Q: The target is a lipid/polyisoprenoid-binding YceI-like domain-containing protein from Bacteroidota.

Target sequence: MKNLMLTCIVLFTTPIIAQTKTHILNTEQSVINWQGSYSFSFSEHRGTVQFKKGSLITTDGNIINGTFVIDMTTISNEDYLKGWGPVKHLRNKDFFDVDSFPEASLVITSINYFKNTNTHEVFANLKIKGISKPVKFYANVDGNKKTFKTKFIIDRTRWGITYNNELKDKTISDAVEFDVLLQF

Starting nanobody, numbered sequentially: QVQLVESGGGSVQAGGSLRLSCAASGTTLSNYRLGWFRQAPGKEREGVAALIPVLGLAYYADSVKGRFTVSLDNAKNTVYLQMNSLKPEDTALYYCAAKALFPNYNSDPDRKVYWGQGTQVTVSA

Co-folded model of the target and the binder:
Amino acid sequence: MKNLMLTCIVLFTTPIIAQTKTHILNTEQSVINWQGSYSFSFSEHRGTVQFKKGSLITTDGNIINGTFVIDMTTISNEDYLKGWGPVKHLRNKDFFDVDSFPEASLVITSINYFKNTNTHEVFANLKIKGISKPVKFYANVDGNKKTFKTKFIIDRTRWGITYNNELKDKTISDAVEFDVLLQF
Amino acid sequence: QVQLVESGGGSVQAGGSLRLSCAASGTTLSNYRLGWFRQAPGKEREGVAALIPVLGLAYYADSVKGRFTVSLDNAKNTVYLQMNSLKPEDTALYYCAAKALFPNYNSDPDRKVYWGQGTQVTVSA
Repeated sequence: MKNLMLTCIVLFTTPIIAQTKTHILNTEQSVINWQGSYSFSFSEHRGTVQFKKGSLITTDGNIINGTFVIDMTTISNEDYLKGWGPVKHLRNKDFFDVDSFPEASLVITSINYFKNTNTHEVFANLKIKGISKPVKFYANVDGNKKTFKTKFIIDRTRWGITYNNELKDKTISDAVEFDVLLQF
Repeated sequence: QVQLVESGGGSVQAGGSLRLSCAASGTTLSNYRLGWFRQAPGKEREGVAALIPVLGLAYYADSVKGRFTVSLDNAKNTVYLQMNSLKPEDTALYYCAAKALFPNYNSDPDRKVYWGQGTQVTVSA
């Protein structure tokens, strides 16, 4: 009778762990450009506002969420440098009410990636003046440069910002345009 | 190269209707600020209607509210001005105009306003 030697093979399984990374916003190299317009002229007011902080979270290189805080006390425009312009008015209660609401925020709620166009469709909640509303925009992401670029437009009245000029030829559009560069 | 071409002007009696068209080539108007303007003889050009298609926002001068409607047909890349209940004071040369949204602050931004050549509207009493 040959003795059958039972060999126990222990299989070591390595867990496949999703790689989750947090990317901290470089606020100094990130830019928010805003533009407001008049309804019946193609004249514009343009300016900037700064981030206070922000982050993106990726899993296996895919963006899954992000949070951003904007310092509304930094709002500026180009016309201010000439001693004129709407910056004082933008800070007032009938506009952004910066003293009461010094921060705005954006929280990403979902993202759809379209590989064919290398485009991210981003859904987010934008909070301005204490009011949070959903927004959608498209972004171009460069993983090598660690940049996230987007252009989008809002209707400011959704955030209760309904101020308008008393002069009829200076009626202010409800549209606000943003051109944003995030650097991580 | 962006080009705007108006059409649909003409002569009508007071109370009549006209539809102006502004066909664009060289771009897609859906990402523009769009406007209709008019200039009567001896007067300054004035805004009549404005449209921001991506937000669905339309604005009208007080003198035309309730009578004029601005719209965009994306498939034809054409902006319209429907003018109803026309009055003699609506007599003018009508222009369409467009300016791109999202100018680039970090390079040579295109802040050019594109204008059509205009179409005449004449409203007789």

A: All structures and binding outcomes here are computer predictions, not measurements.

Q: The first trial changes the binder's phenylalanine 102 to tyrosine and valine 113 to tryptophan. Good idea or bad idea for binding?

A: Bad idea; predicted binding drops sharply, so the starting design remains the parent. In CDR3, Tyr102 keeps a backbone hydrogen bond to target Glu177 but loses one to Lys151. Trp113 still meets target Phe42, while the binder's Ala97 and Lys99 lose it. The larger ring may crowd them out, though either edit could be responsible.

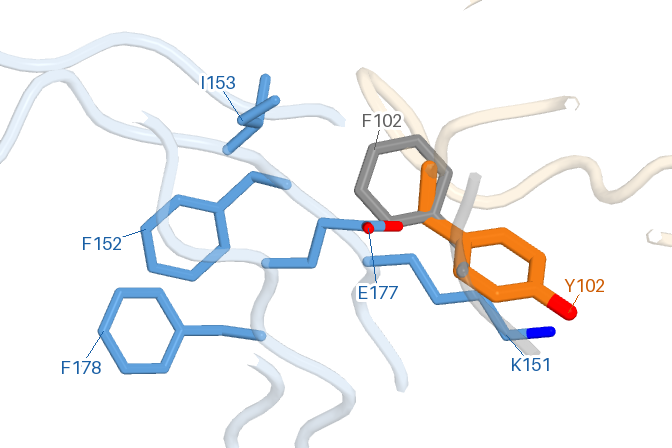
Phenylalanine 102 to tyrosine near target Lys151 and Glu177, with the old side chain gray, the new one orange and target residues blue. Only one of the repeated predictions is pictured each time, with dashes for its possible hydrogen bonds; the discussion ignores those that don't recur across predictions.

Q: Are isoleucine 52 to valine and alanine 97 to glycine predicted to strengthen or weaken binding?

A: Predicted to strengthen it, and this becomes the parent. Each edit removes one carbon. Val52 in CDR2 grazes target Ile153 and Ala175, as isoleucine did, while Gly97 only brushes target Phe42. Binder Leu57 shifts from target Asp155 to Ala175. The extra room may let the surfaces settle together, but the contacts offer no clear explanation.

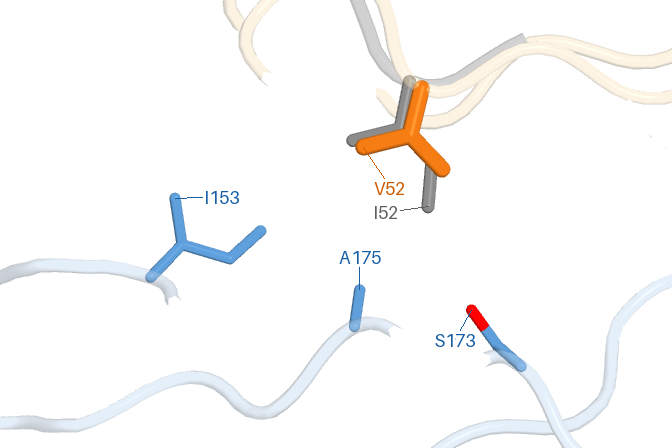
Isoleucine 52 to valine near target Ile153, Ser173 and Ala175.

Q: Gain, loss or no change from serine 30 to arginine with phenylalanine 102 to leucine?

A: A predicted gain, and both edits carry forward. Position 30 in CDR1 has no stable target contact either way. Phe102 lay against target Lys151, Phe152 and Ile153; Leu102 instead meets Gln35, Glu177, Phe178 and Asp179, keeping the backbone bond to Glu177. That repacking is a plausible cause, although neither edit is tested alone.

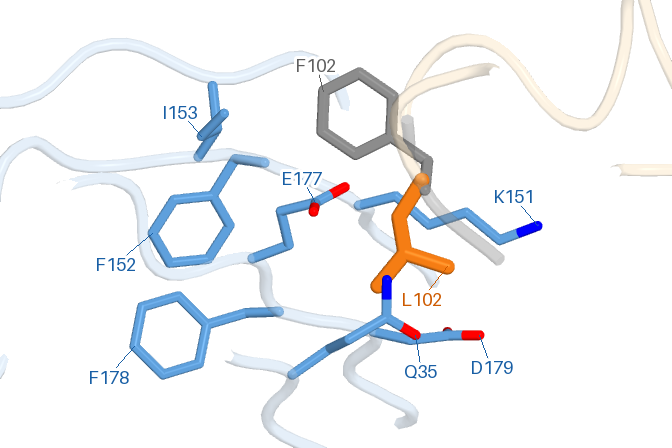
Phenylalanine 102 to leucine among target Gln35, Lys151, Ile153, Glu177 and Asp179.

Q: Proline 103 to tyrosine with valine 113 to phenylalanine: good idea or bad?

A: Bad idea; modelled binding falls, and the parent stays. Pro103 touches target Lys151 and Phe152, whereas Tyr103 keeps only Lys151. Phe113 meets target Phe42 just as valine does. Both rings add bulk without finding new partners.

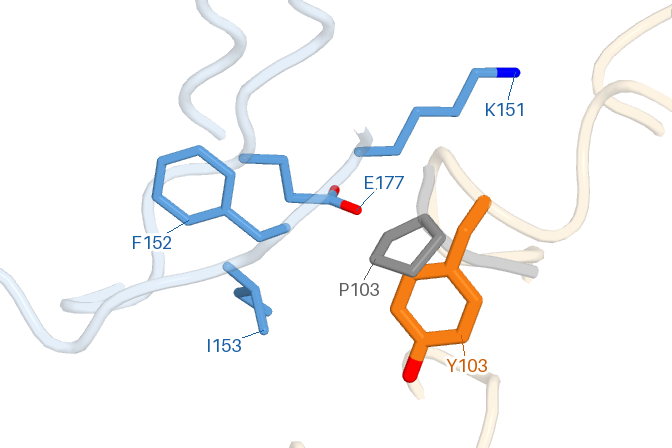
Proline 103 to tyrosine near target Lys151 and Phe152.

Q: Does leucine 55 to tyrosine strengthen or weaken predicted binding?

A: It weakens it greatly, so the edit is dropped. Leu55 in CDR2 nestles against target Ile153, Ile154, Asp155 and Ala175. With tyrosine, no reliable bound arrangement emerges, so its contacts are unknown. This largely hydrophobic patch may not accommodate a long, rigid ring.

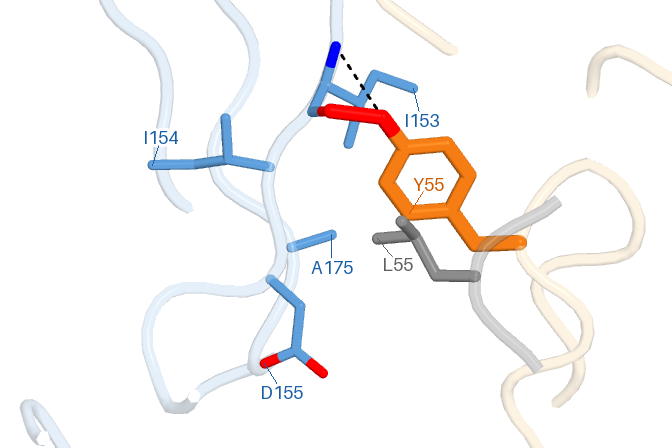
Leucine 55 to tyrosine near target Ile153, Ile154, Asp155 and Ala175.

Q: Gain, loss or no change from tyrosine 59 to arginine with tyrosine 105 to asparagine?

A: Essentially no predicted change, and the parent stays. In CDR2, Arg59 trades tyrosine's hydrogen bonds to target Asp174 for a salt bridge, keeps Phe40 and swaps Ser39 for Thr171. In CDR3, Asn105 hydrogen-bonds to target Lys151, which tyrosine only skimmed. These exchanges may roughly balance.

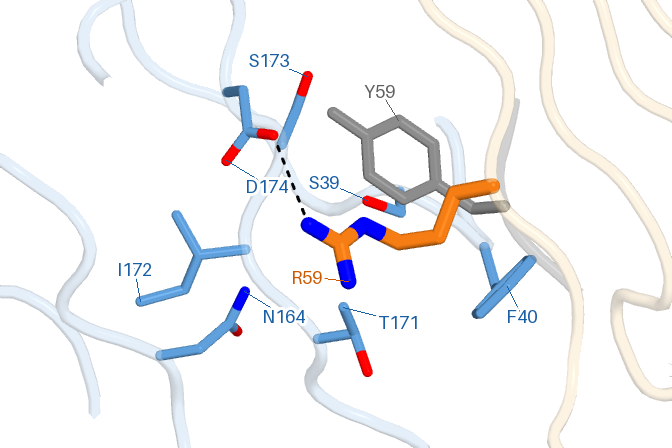
Tyrosine 59 to arginine near target Ser39, Phe40, Thr171 and Asp174.

Q: Is proline 103 to leucine a good idea or a bad one?

A: Good idea; predicted affinity rises, making this the parent. Leu103 keeps target Lys151 and reaches Ile153 in place of Phe152. Binder Tyr105 now rests on Lys151, and binder Arg111 forms a salt bridge with target Glu44. Leucine's branched hydrocarbon probably suits Ile153, and removing proline may also let CDR3 adjust.

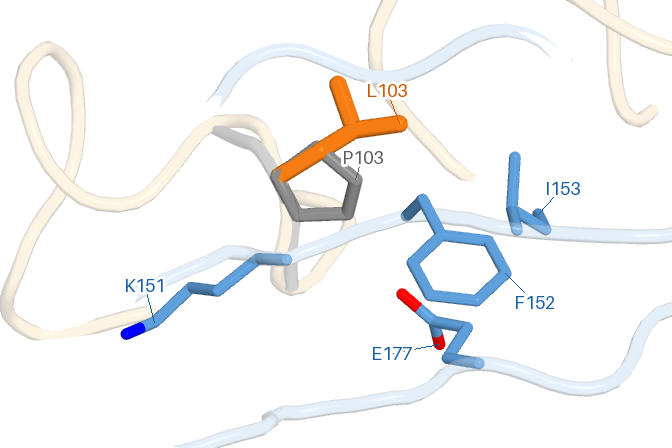
Proline 103 to leucine near target Lys151, Phe152 and Ile153.

Q: Are arginine 33 to isoleucine and leucine 103 to tyrosine predicted to strengthen or weaken binding?

A: To weaken it severely; neither is kept. Arg33 in CDR1 hydrogen-bonds to target Ser37 and the backbones of Tyr38 and Ser41, lies against Phe42 and pairs with Glu44. Isoleucine has no polar side-chain group and retains only Phe42. Tyr103 also loses target Ile153, so both edits give something up.

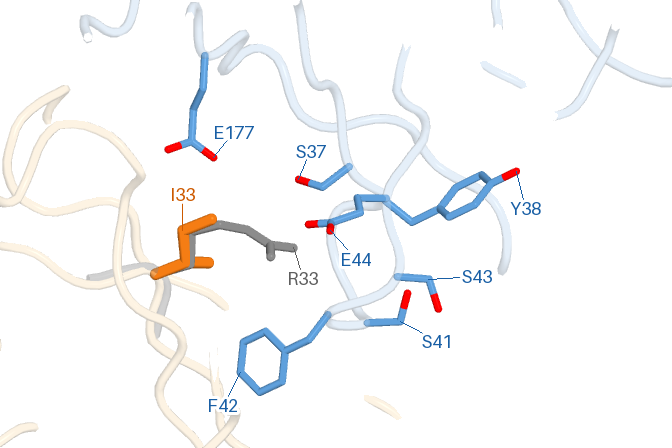
Arginine 33 to isoleucine near target Ser37, Tyr38, Ser41, Phe42 and Glu44.

Q: Gain, loss or no change from alanine 50 to glutamate with leucine 103 to tyrosine?

A: A computed loss, leaving the parent in place. Ala50 in CDR2 touches target Phe40; glutamate adds Ser39 and a hydrogen bond to Phe40's backbone. However, binder Arg33 loses its salt bridge to target Glu44. Tyr103 keeps both of leucine's partners here. Burying a charge beside Phe40 may be costly, but the tyrosine could contribute too.

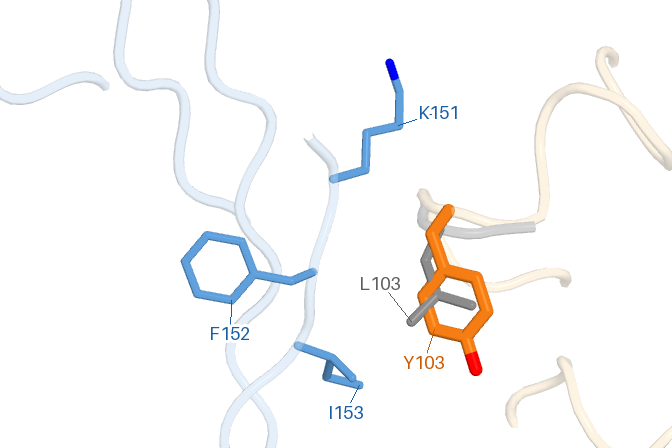
Leucine 103 to tyrosine near target Lys151 and Ile153.

Q: Alanine 50 to lysine with valine 54 to proline: good idea or bad?

A: Bad idea; expected binding drops, and both are discarded. Lys50 leaves target Phe40 for Phe42 and hydrogen-bonds to the backbones of Tyr38 and Ser41. Binder Arg33 loses its own bond to Ser41, suggesting the two positive groups compete. In CDR2, Pro54 only grazes target Ile153, which valine packs against.

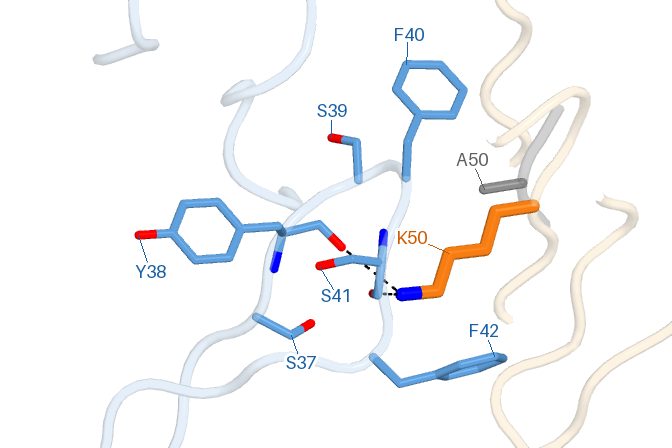
Alanine 50 to lysine near target Tyr38, Phe40, Ser41 and Phe42.

Q: Do leucine 57 to glutamate and glycine 97 to asparagine strengthen or weaken predicted binding?

A: They weaken it greatly, and the parent stands. Leu57 in CDR2 rests on target Asp174 and Ala175. Glutamate puts a negative charge close to Asp155 and Asp174, where repulsion is likely, and binder Tyr59 loses a hydrogen bond to Asp174. Asn97 presses on target Phe42, so crowding there may add to the cost.

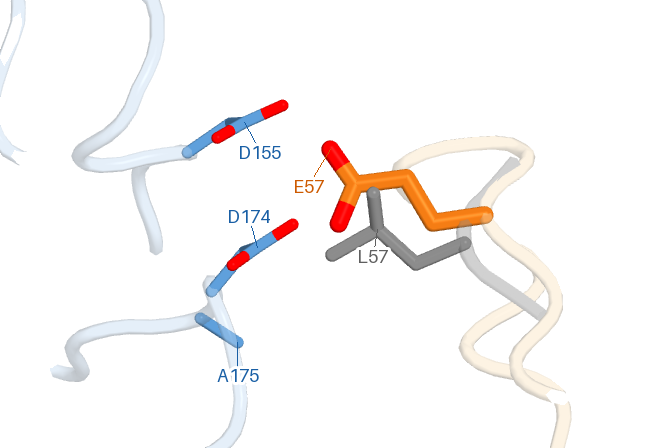
Leucine 57 to glutamate near target Asp155, Asp174 and Ala175.

Q: Gain, loss or no change from lysine 99 to arginine with leucine 102 to phenylalanine?

A: A predicted loss, so neither carries forward. Arg99 in CDR3 keeps lysine's salt bridge to target Glu44 and adds a hydrogen bond to Phe42's backbone, but it approaches the like-charged Arg46, as does binder Arg111. Phe102 adds target Lys151 and Asp179 to leucine's contacts. Repulsion or the ring's fit may outweigh those additions.

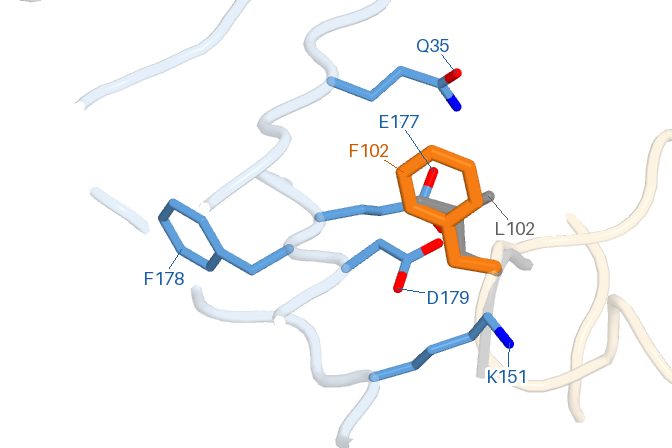
Leucine 102 to phenylalanine among target Gln35, Lys151, Glu177 and Asp179.

Q: Is valine 52 to histidine a good idea or a bad one?

A: Bad idea; modelled binding plunges, and valine stays. Val52 scarcely reaches target Ile153, while histidine presses against both Ile153 and Ala175. Binder Leu57 loses Ala175, and binder Arg33 loses its bond to target Ser37. A polar ring in this hydrophobic space probably disturbs its neighbors.

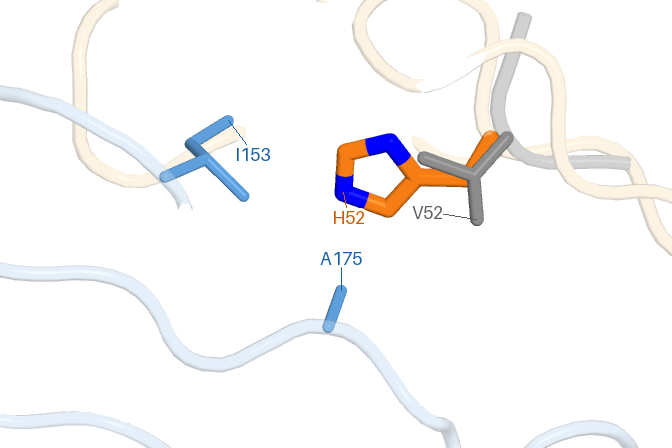
Valine 52 to histidine near target Ile153 and Ala175.

Q: Are arginine 33 to lysine and leucine 102 to phenylalanine predicted to strengthen or weaken binding?

A: Predicted to weaken it, so the parent is unchanged. Lys33 preserves the hydrogen bonds to target Ser37, Tyr38 and Ser41 but lacks the Glu44 salt bridge. Phe102 adds target Phe178 and Asp179, while binder Ala50 slips off target Phe40. This trial alone cannot separate the two effects.

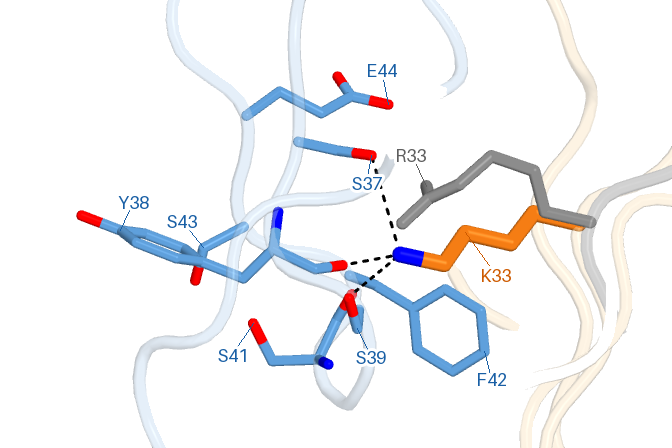
Arginine 33 to lysine near target Ser37, Tyr38, Ser41 and Glu44.

Q: Gain, loss or no change from leucine 55 to methionine?

A: A computed loss; leucine stays. Methionine keeps target Ile153, Ile154 and Asp155 but misses Ala175, and binder Val54 loses Ile153. Together with the tyrosine result, this suggests the patch needs leucine's compact, branched shape as well as its hydrophobicity.

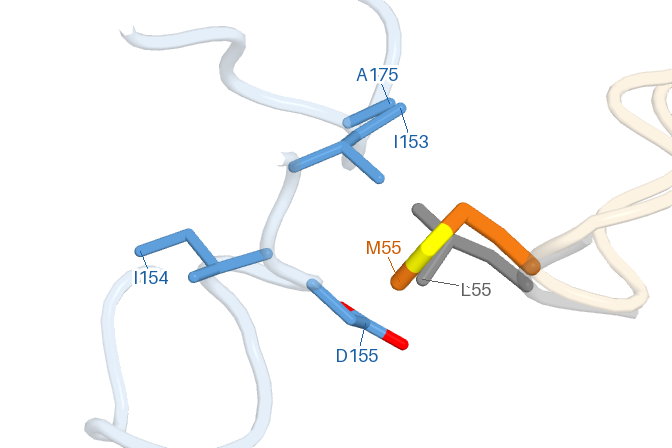
Leucine 55 to methionine near target Ile153, Ile154, Asp155 and Ala175.

Q: Valine 54 to leucine: good idea or bad?

A: Neither, really. Predicted binding holds steady, and the parent is retained. Leu54 touches target Ile153 more lightly than valine does, while binder Leu103 picks up target Phe152. Position 54 seems to lie at the patch's edge, with some latitude in size.

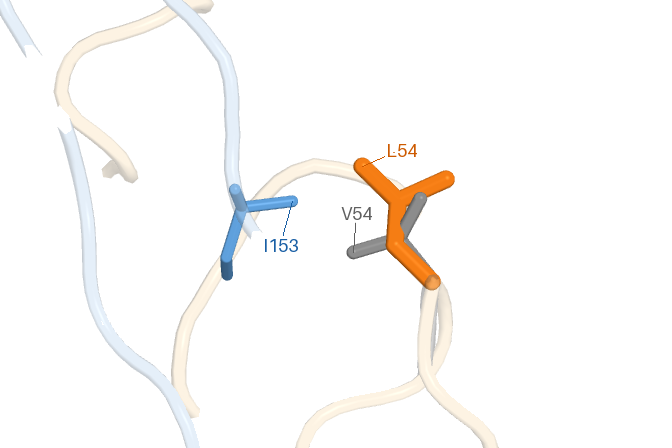
Valine 54 to leucine near target Ile153.

Q: Do arginine 33 to lysine and tyrosine 105 to phenylalanine strengthen or weaken predicted binding?

A: Neither; it stays about the same, and the parent remains. Lys33 again keeps the hydrogen bonds without the salt bridge to target Glu44. Phe105 rests on target Lys151 as tyrosine does, so the hydroxyl looks dispensable. Unless Phe105 masks a cost, lysine is tolerated at 33, which points toward Phe102 in the earlier pairing.

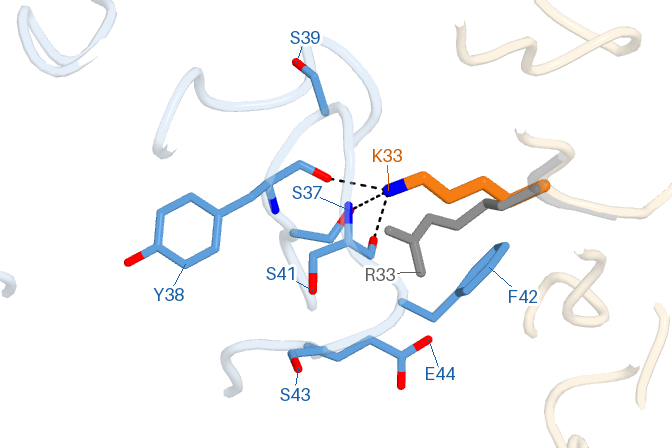
Arginine 33 to lysine near target Ser37, Tyr38, Ser41, Phe42 and Glu44.

Q: Gain, loss or no change from glycine 97 to tyrosine with leucine 103 to lysine?

A: A large predicted loss; neither is adopted. Tyr97 leans on target Phe42, which glycine only brushes, and binder Arg33 loses that contact. Lys103 gives up leucine's packing on target Lys151 and Ile153, making only a backbone hydrogen bond to Lys151. Crowding and lost hydrophobic contact could both matter.

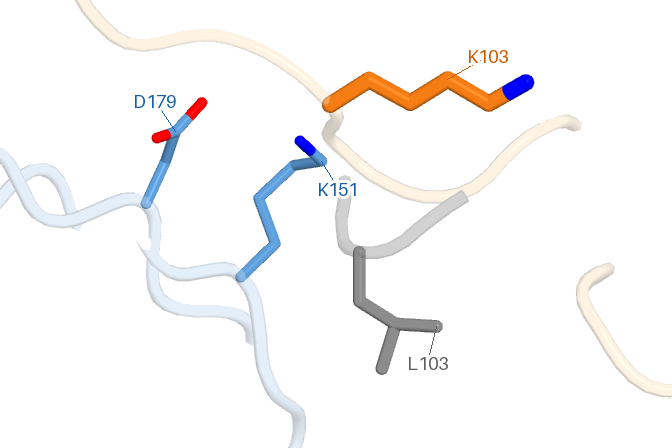
Leucine 103 to lysine near target Lys151 and Asp179, with the old binder overlaid on the new pose.

Q: Which design is best overall?

A: The one from the seventh trial, carrying serine 30 to arginine, isoleucine 52 to valine, alanine 97 to glycine, phenylalanine 102 to leucine and proline 103 to leucine. It is predicted to bind far better than the start, with a confidently modelled interface.

Final sequence: QVQLVESGGGSVQAGGSLRLSCAASGTTLRNYRLGWFRQAPGKEREGVAALVPVLGLAYYADSVKGRFTVSLDNAKNTVYLQMNSLKPEDTALYYCGAKALLLNYNSDPDRKVYWGQGTQVTVSA

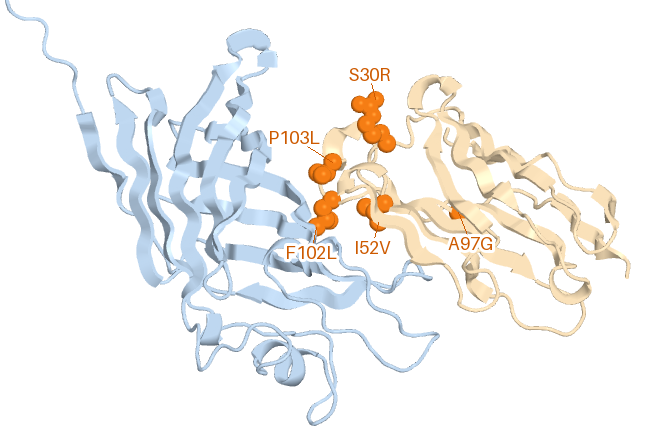
The whole final complex, with the target pale blue, the binder pale orange and side chains that differ from the start as orange spheres.

Q: What does this target want from a binder?

A: The predictions favor aliphatic side chains along the target's strands: leucine at binder position 55 against Ile153 and Ala175, at 103 against Lys151 and Ile153, and probably at 102 beside Glu177, with Leu57 and Leu101 alongside. Single edits support 55 and 103 most directly, and favor valine over histidine at 52.

Around the target's loop, Phe40 and Phe42 are met by the binder's Phe37, Ala50, Val113 and Trp115, and small residues at 50 and 97 appear to leave them room. Position 33 seems to need a long, positive hydrogen-bond donor for target Ser37, Tyr38 and Ser41. Binder Lys99 and Arg111 pair with target Glu44, Asp62 with target Lys168, and Tyr59 with target Asp174. Positions 54, 59 and 105 look more forgiving.

The predictions disfavor histidine at 52 and tyrosine or methionine at 55. Less certainly, since those edits come in pairs, they argue against rings at 102, 103 and 113, bulk at 97, charge at 50 and an acid at 57 beside the target's aspartates.